# Side-chain replacements in a minibinder against an Alteromonas YfiR family protein

Target, a YfiR family protein from Alteromonas: MKNYIKIVLIISLSALSLSESHARSSNRENAIKAGFIYNFALYSTGEWFDPNTSDFYRICSNDSDFVKAAQITLASQRVKGKPVVATYIDHAEAGCHSLFIVERNEHQPVSLDSVEFVSTMIISESKNIAQWSGHINLFKTGGKIRFEIAPQRLNRSNIVLSSKVMRLGRVVDTPREPW

Starting minibinder: DSDDDDESYLESLLEFMEELAKELKDDDDDDEDEEEIKEIKQAAKNNLKKLKDFIEKDDDDEDDD

The predicted pose of the binder on its target:
Amino acid sequence: MKNYIKIVLIISLSALSLSESHARSSNRENAIKAGFIYNFALYSTGEWFDPNTSDFYRICSNDSDFVKAAQITLASQRVKGKPVVATYIDHAEAGCHSLFIVERNEHQPVSLDSVEFVSTMIISESKNIAQWSGHINLFKTGGKIRFEIAPQRLNRSNIVLSSKVMRLGRVVDTPREPW
Amino acid sequence: DSDDDDESYLESLLEFMEELAKELKDDDDDDEDEEEIKEIKQAAKNNLKKLKDFIEKDDDDEDDD
Repeated sequence: MKNYIKIVLIISLSALSLSESHARSSNRENAIKAGFIYNFALYSTGEWFDPNTSDFYRICSNDSDFVKAAQITLASQRVKGKPVVATYIDHAEAGCHSLFIVERNEHQPVSLDSVEFVSTMIISESKNIAQWSGHINLFKTGGKIRFEIAPQRLNRSNIVLSSKVMRLGRVVDTPREPW
Repeated sequence: DSDDDDESYLESLLEFMEELAKELKDDDDDDEDEEEIKEIKQAAKNNLKKLKDFIEKDDDDEDDD
């Protein structure tokens, strides 16, 4: 009886539809974000990164598409004389000098408990603009990419952003917003 | 999320990088770290070139409607 074959075909068609959910940032958008993230490090002073103790400036991210774009656009780039390497990580860990965390699910935020907050520049991208983790948050508004800066969190770290970076971002006293 | 947004996002980055470059020019004349500032300026210029080359190739980002 041919009914079984028809059911299998319908299931296969539905499966193909489900696999097309590649809602992702474009390669261009990821390259643009890599530019922001690189320049945050390039224009920072302070001791969160000591070039005498590392052969590389390590930029890590939980977003593999970002890492692919960063590996291309930041190839041969340097921070404080050290070559940049971009690396995919599946969980936040020590050993990164910049850590870009993309929150894929606003109901399952990424844990930063294992990160050395003092010595890691943490940039998040969170759709919850009122609530985010780290030192810097990228967000989209009015067709532009902007960033927020948490000065209280920076004050607890070895990171010193240039005054110009501080003026170009939106300063937030407390990332948890009073509602 | 659209290609129109990507063009505006690029403009955001270019404005950011341009303003940072102006800051270096305004401050570096009085600083004994002049060589370090020149290295930062060169790195920023190289980053911009790499970024523009990546975006202009458009090699894998072809068909957003």

Nothing here is measured; all structures and binding effects are computed predictions.

## Round 1: p.Lys50Asn

Binder Lys50, in helix 2, rests against target Thr73. With p.Lys50Asn, the binder is predicted to grip the target better, and this variant becomes the template, the best design so far on which further replacements are made. Asn50 hydrogen-bonds to target Ser76 and Gln77, as binder Asn46 now does too, while binder Glu11 loses its salt bridge to target Lys144. A short amide probably suits this polar patch better than a long, charged chain.

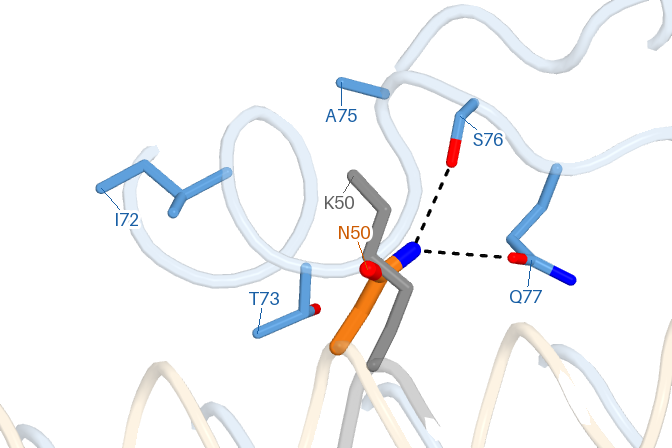
The p.Lys50Asn site, with the old side chain gray, the new one orange, and target residues including Thr73, Ser76 and Gln77 blue. Each close-up shows one of several predicted models, with close polar atoms joined by dashes; the text follows the consensus of the predictions, so the two can differ.

## Round 2: p.Leu20Glu/p.Asn46His

Binder Leu20, in helix 1, nestles among target Tyr43, Lys164, Val165 and Leu168; binder Asn46 hydrogen-bonds to target Ser76 and Gln77. This variant is one to drop: it is predicted to bind far worse. No reliable pose emerges, so new contacts are unknown. A charge in a largely hydrophobic pocket is the likely problem, though His46 may contribute.

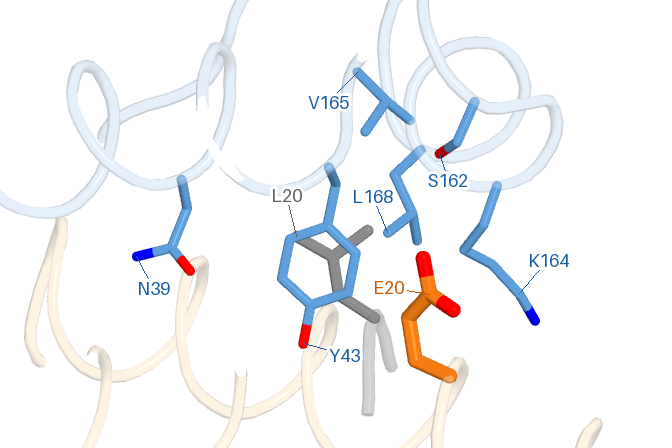
The p.Leu20Glu replacement, overlaid on the earlier pose, near target Tyr43, Lys164, Val165 and Leu168.

## Round 3: p.Asp59Thr

Binder Asp59, late in helix 2, forms a salt bridge with target Arg28. The replacement renders the binder neither more nor less potent in predicted binding, so the template stays. Thr59 only grazes that arginine, but binder Asp58 takes over the bridge, which may offset the loss.

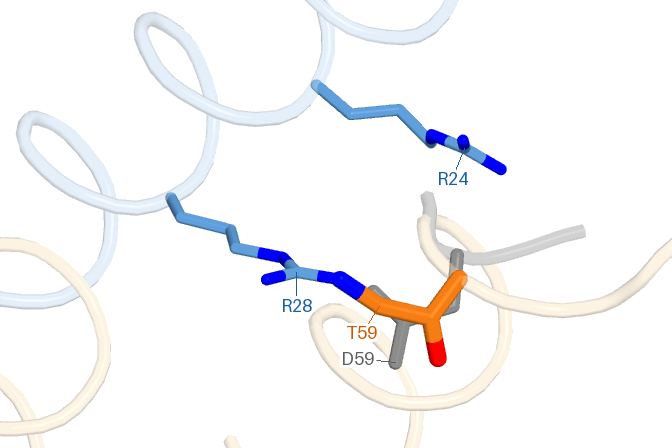
The p.Asp59Thr site beside target Arg24 and Arg28.

## Round 4: p.Gln42Lys/p.Asn46Lys/p.Asp59Thr/p.Asp65Gln

Binder Asn46 hydrogen-bonds to target Ser76 and Gln77, and binder Asp59 pairs with target Arg28; Gln42 and Asp65 have no lasting contact with the target. Relative to the template, which is retained, these replacements make the modelled interaction neither stronger nor weaker. Lys46 leans on the same two residues without the hydrogen bonds, and Thr59 brushes target Arg24 and Arg28. Both lost polar interactions appear dispensable here.

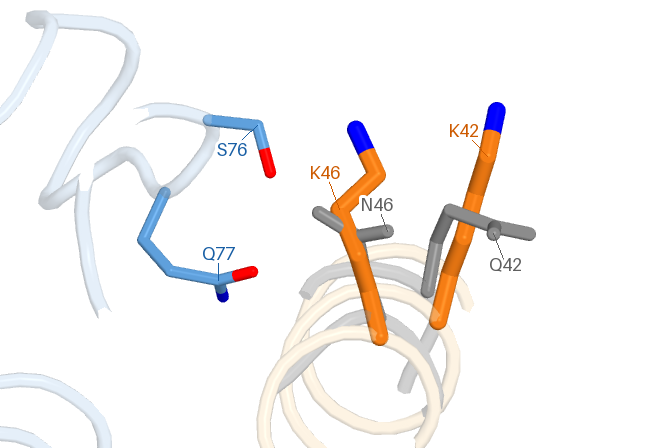
The p.Asn46Lys and p.Gln42Lys sites with target Ser76 and Gln77.

## Round 5: p.Glu62Gln

Glu62, in the binder's tail, lies against target Arg24. It would seem that p.Glu62Gln leaves predicted affinity where it was, and the template is unchanged. Gln62 skims target Arg24 and Arg28, and the missing charge apparently matters little.

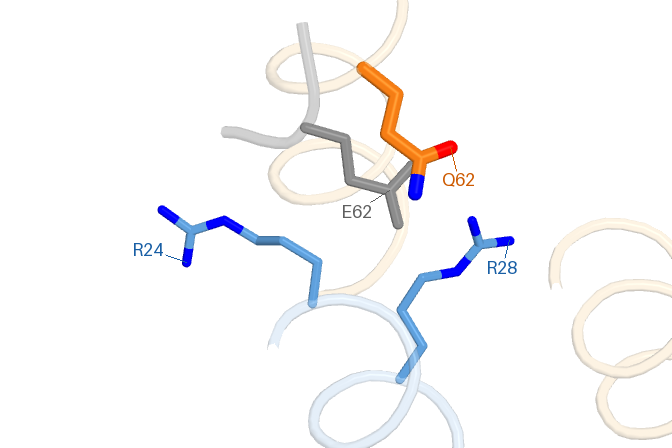
The p.Glu62Gln site near target Arg24 and Arg28.

## Round 6: p.Asp31Glu/p.Glu32Tyr

Asp31 and Glu32, in the loop between the binder's helices, make no persistent target contact. Assessed for binding, the variant is predicted to hold the target more strongly than the template, and takes its place. Glu31 hydrogen-bonds to target Ser162 and Ser163 and forms a salt bridge with target Lys164, which also pairs with binder Asp29. Tyr32 hydrogen-bonds to the backbone of target Tyr43 and rests on target Thr45. Recruiting the loop plausibly explains the gain, although the two contributions cannot be separated.

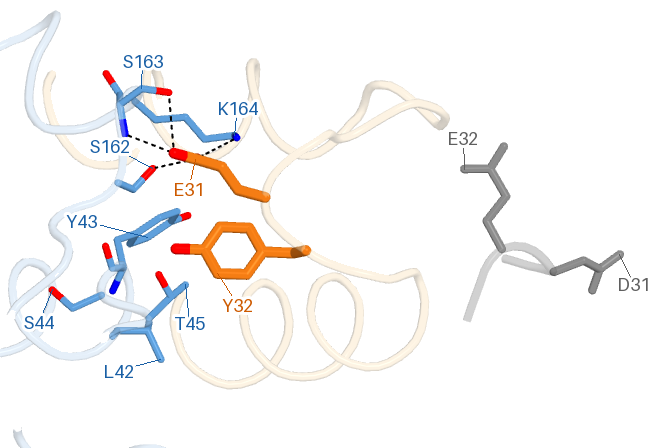
The p.Asp31Glu/p.Glu32Tyr pair, with the old binder overlaid on the new pose, near target Tyr43, Thr45 and Ser162 through Lys164.

## Round 7: p.Tyr9Leu

Binder Tyr9, in helix 1, touches target Glu29, Ile32, Lys140 and Gly143 through Ile145. With p.Tyr9Leu, the binder is expected to grip about the same, so the template stands. Leu9 loses target Ile32 but keeps most neighbours and makes a backbone hydrogen bond with target Gly143. The aromatic ring seems unnecessary.

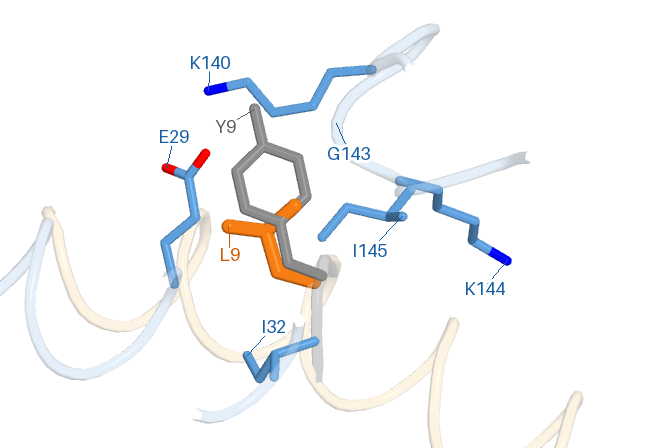
The p.Tyr9Leu site among target Glu29, Ile32, Lys140 and Gly143 through Ile145.

## Round 8: p.Asp1Arg/p.Leu10Val/p.Ser12Ile/p.Glu15Gln

Binder Leu10 contacts target Ile32, and binder Ser12 hydrogen-bonds to the backbone of target Ile145. Binder Asp1 and Glu15 merely graze target Leu13 and Lys144, respectively. The variant is dropped, with far worse predicted binding. It has no dependable pose to inspect. Bulky Ile12 may crowd the target strand, or Val10 may reach too little, but no single replacement can be blamed.

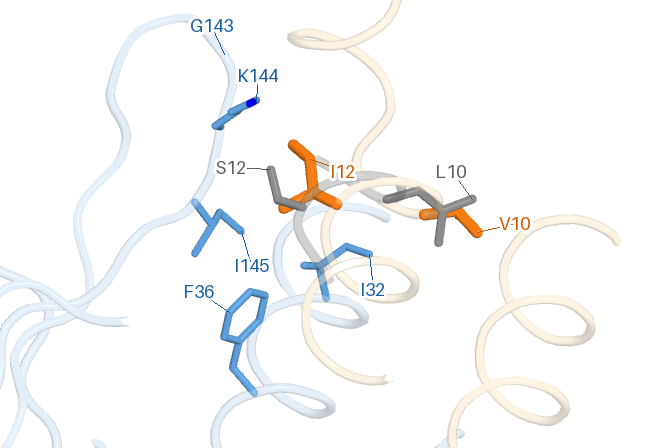
The p.Ser12Ile and p.Leu10Val sites near target Ile32, Phe36 and Ile145.

## Round 9: p.Tyr32Gly

Binder Tyr32 engages target Thr45 and the backbone of target Tyr43. The replacement renders the binder less potent in predicted binding, so tyrosine stays. Gly32 has no stable contact. Binder Glu31 loses its hydrogen bond to target Ser162, and target Lys164 loses binder Leu24 and Asp29 while gaining binder Asp27. Tyrosine likely both supplies contact and steadies a loop that glycine loosens.

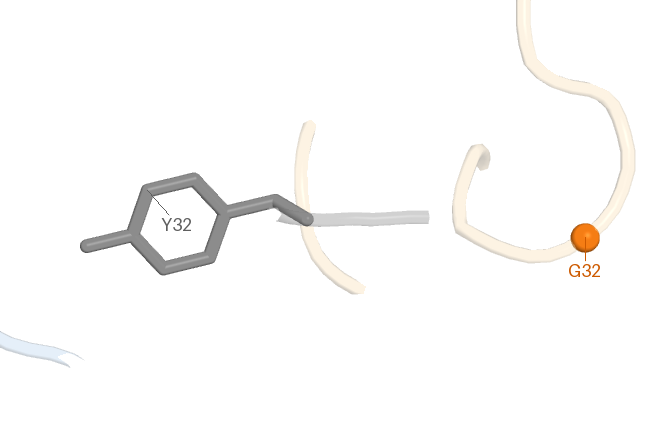
The p.Tyr32Gly site, with the old binder overlaid on the new pose and no target residue near enough to draw.

## Round 10: p.Met17Ser/p.Leu20Ile

Binder Met17 hardly reaches target Asn39, while binder Leu20 sits among target Tyr43, Lys164, Val165 and Leu168. Relative to the template, the pair makes the computed interaction neither stronger nor weaker, and is not kept. Ser17 remains marginal, and Ile20 retains every partner except Val165. Isoleucine presumably preserves the hydrophobic fit that glutamate cannot offer.

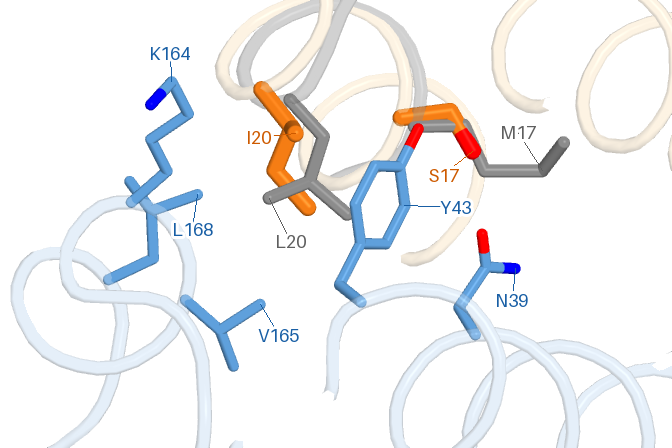
The p.Leu20Ile and p.Met17Ser sites with target Asn39, Tyr43, Val165 and Leu168.

## Round 11: p.Ser2Ala/p.Glu15Arg/p.Asp29Glu/p.Glu62Tyr

Binder Asp29 pairs with target Lys164, which binder Glu15 just brushes; binder Ser2 and Glu62 have no regular partner in this template. These replacements would seem to leave predicted affinity where it was, and none is carried forward. Binder Glu29 hydrogen-bonds to target Ser163 and bridges to target Arg167, while the other three make no lasting contact. One salt bridge probably just substitutes for another.

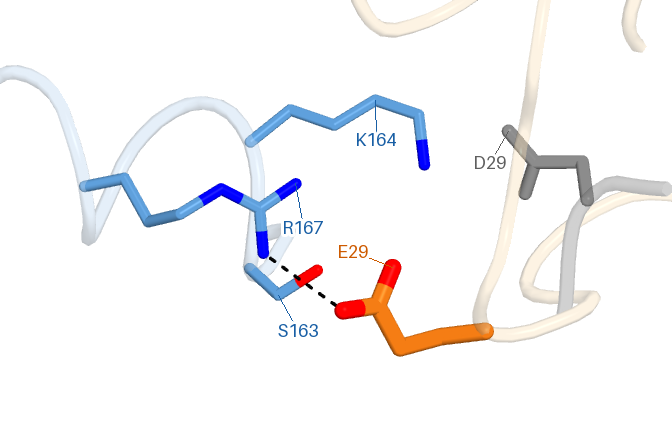
The p.Asp29Glu site, with the old binder overlaid on the new pose, beside target Ser163, Lys164 and Arg167.

## Round 12: p.Asp5Tyr/p.Asp6Ile/p.Tyr9Leu/p.Ala44Thr

Binder Asp6 lies near the like charge of target Glu29, and binder Tyr9 touches that glutamate and target Ile32, Lys140 and Gly143 through Ile145. Binder Asp5 and Ala44 graze target Gly143 and Leu42, respectively. When binding is assessed, the variant is predicted to bind more strongly than the template, and succeeds it.

Tyr5 hydrogen-bonds to target Glu29 and Lys140, and Ile6 settles against target Ser25, Arg28 and Glu29. Leu9 keeps much of the tyrosine's packing, and Thr44 stays peripheral. Since Leu9 alone is neutral, relieved repulsion and new contacts at positions 5 and 6 are the likeliest reason, though neither is tested separately.

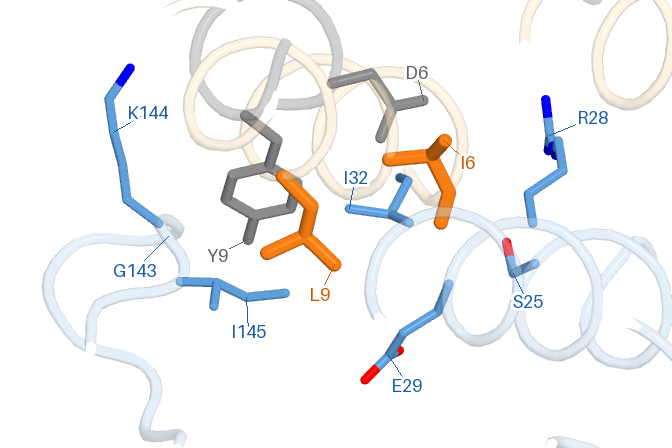
The p.Tyr9Leu and p.Asp6Ile sites with target Ser25, Arg28, Glu29, Ile32 and Ile145.

## Round 13: p.Leu10Phe/p.Leu14Glu/p.Leu48Ile/p.Leu51Pro

Binder Leu10 and Leu51 touch target Ile32 and Ala31, respectively; binder Leu14 and Leu48 lack consistent target contact. With these replacements, the binder is predicted to grip worse, and the template holds. Phe10 keeps its partner, but Pro51 does not, and binder Asn47 loses target Tyr38 and Asn39. Proline probably distorts helix 2, although Glu14 or the others could also unsettle the fold.

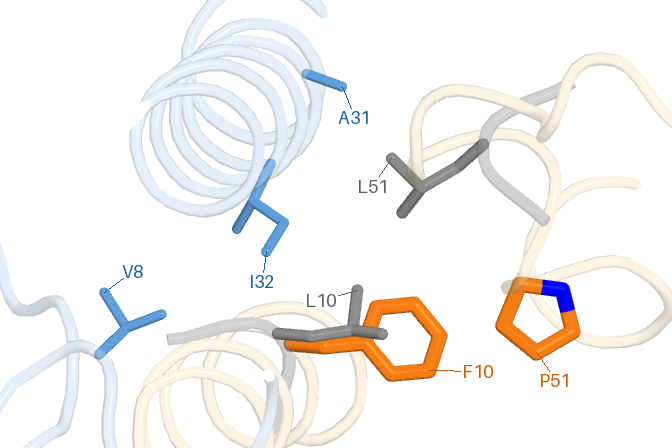
The p.Leu10Phe and p.Leu51Pro sites near target Ala31 and Ile32.

## Round 14: p.Asp59Ile/p.Glu62Asp

Binder Asp59 now only skims target Arg24 and Arg28, while binder Glu62 forms a salt bridge with target Arg24. The variant brings no predicted gain and no loss, and is set aside. Ile59 leans on target Arg28 and Asp62 preserves the bridge, suggesting a tolerant edge of the interface.

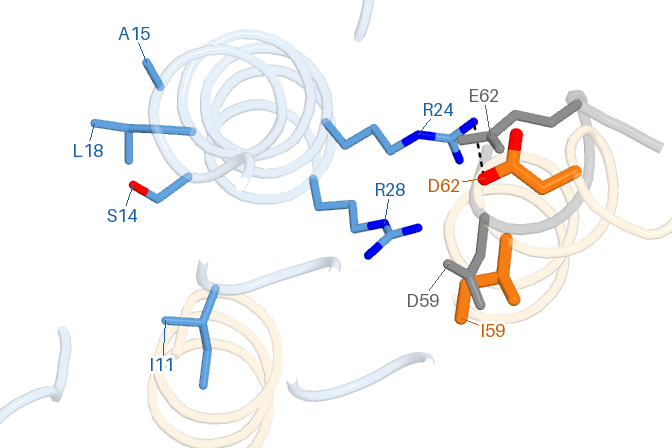
The p.Asp59Ile/p.Glu62Asp pair with target residues including Leu18, Arg24 and Arg28.

## Round 15: p.Ser12Ala

Binder Ser12 touches target Lys144 and Ile145, hydrogen-bonding to the latter's backbone. The replacement renders the binder neither more nor less potent in modelled binding, so serine stays. Ala12 retains only the lysine contact. The hydrogen bond appears expendable, so its loss alone is unlikely to explain round 8.

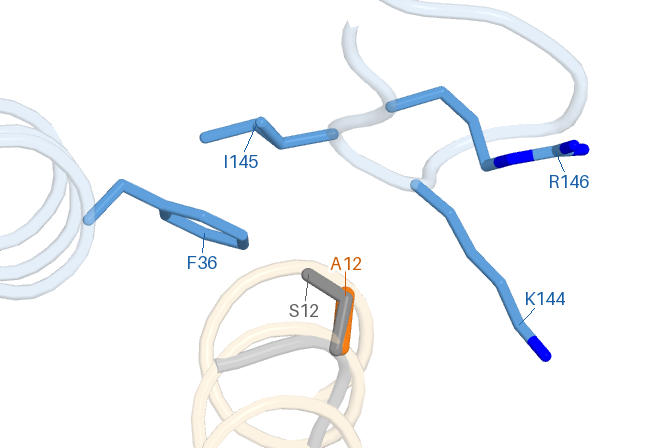
The p.Ser12Ala site with target Phe36 and Lys144 through Arg146.

## Carried forward: p.Asp5Tyr/p.Asp6Ile/p.Tyr9Leu/p.Asp31Glu/p.Glu32Tyr/p.Ala44Thr/p.Lys50Asn

The round 12 template is the best overall, with a confidently modelled interface and far better predicted binding than the start.

Final minibinder: DSDDYIESLLESLLEFMEELAKELKDDDDDEYDEEEIKEIKQATKNNLKNLKDFIEKDDDDEDDD

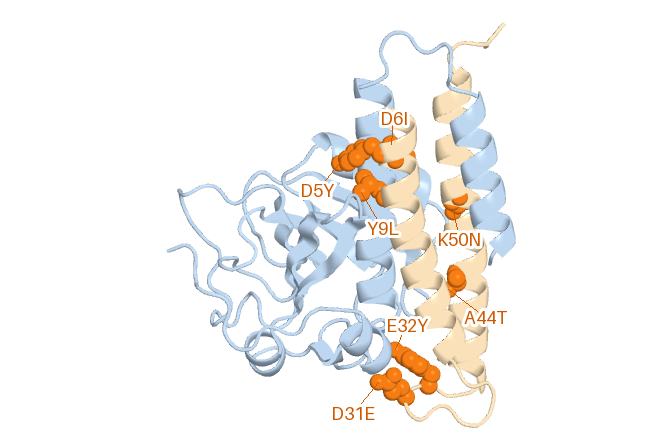
The final complex, with the target pale blue, the binder pale orange and side chains that differ from the start as orange spheres.

## What this target wants from a binder

The predictions favor a hydrophobic face on helix 1. Binder positions 9, 10 and 13 gather around target Ile32, binder Phe16 meets target Phe36, Phe40 and Phe147, and leucine or isoleucine at position 20 meets target Tyr43 and Leu168. Helix 2 adds nonpolar Ile40, Leu51 and Phe54 and hydrogen-bonding Asn47. Several of these are never varied, so their roles rest on modelled contacts alone.

Predicted gains come around this core: a short amide at binder position 50 for target Ser76 and Gln77, glutamate and tyrosine at 31 and 32 to anchor the loop, and probably uncharged residues at 5 and 6 near target Glu29. Position 12 accepts small serine or alanine, while 59 and 62 tolerate varied chemistry.

The predictions disfavor glycine at binder position 32. Less certainly, because each comes with other replacements, they also argue against an acid at 20, a bulky branched side chain at 12 and proline within helix 2.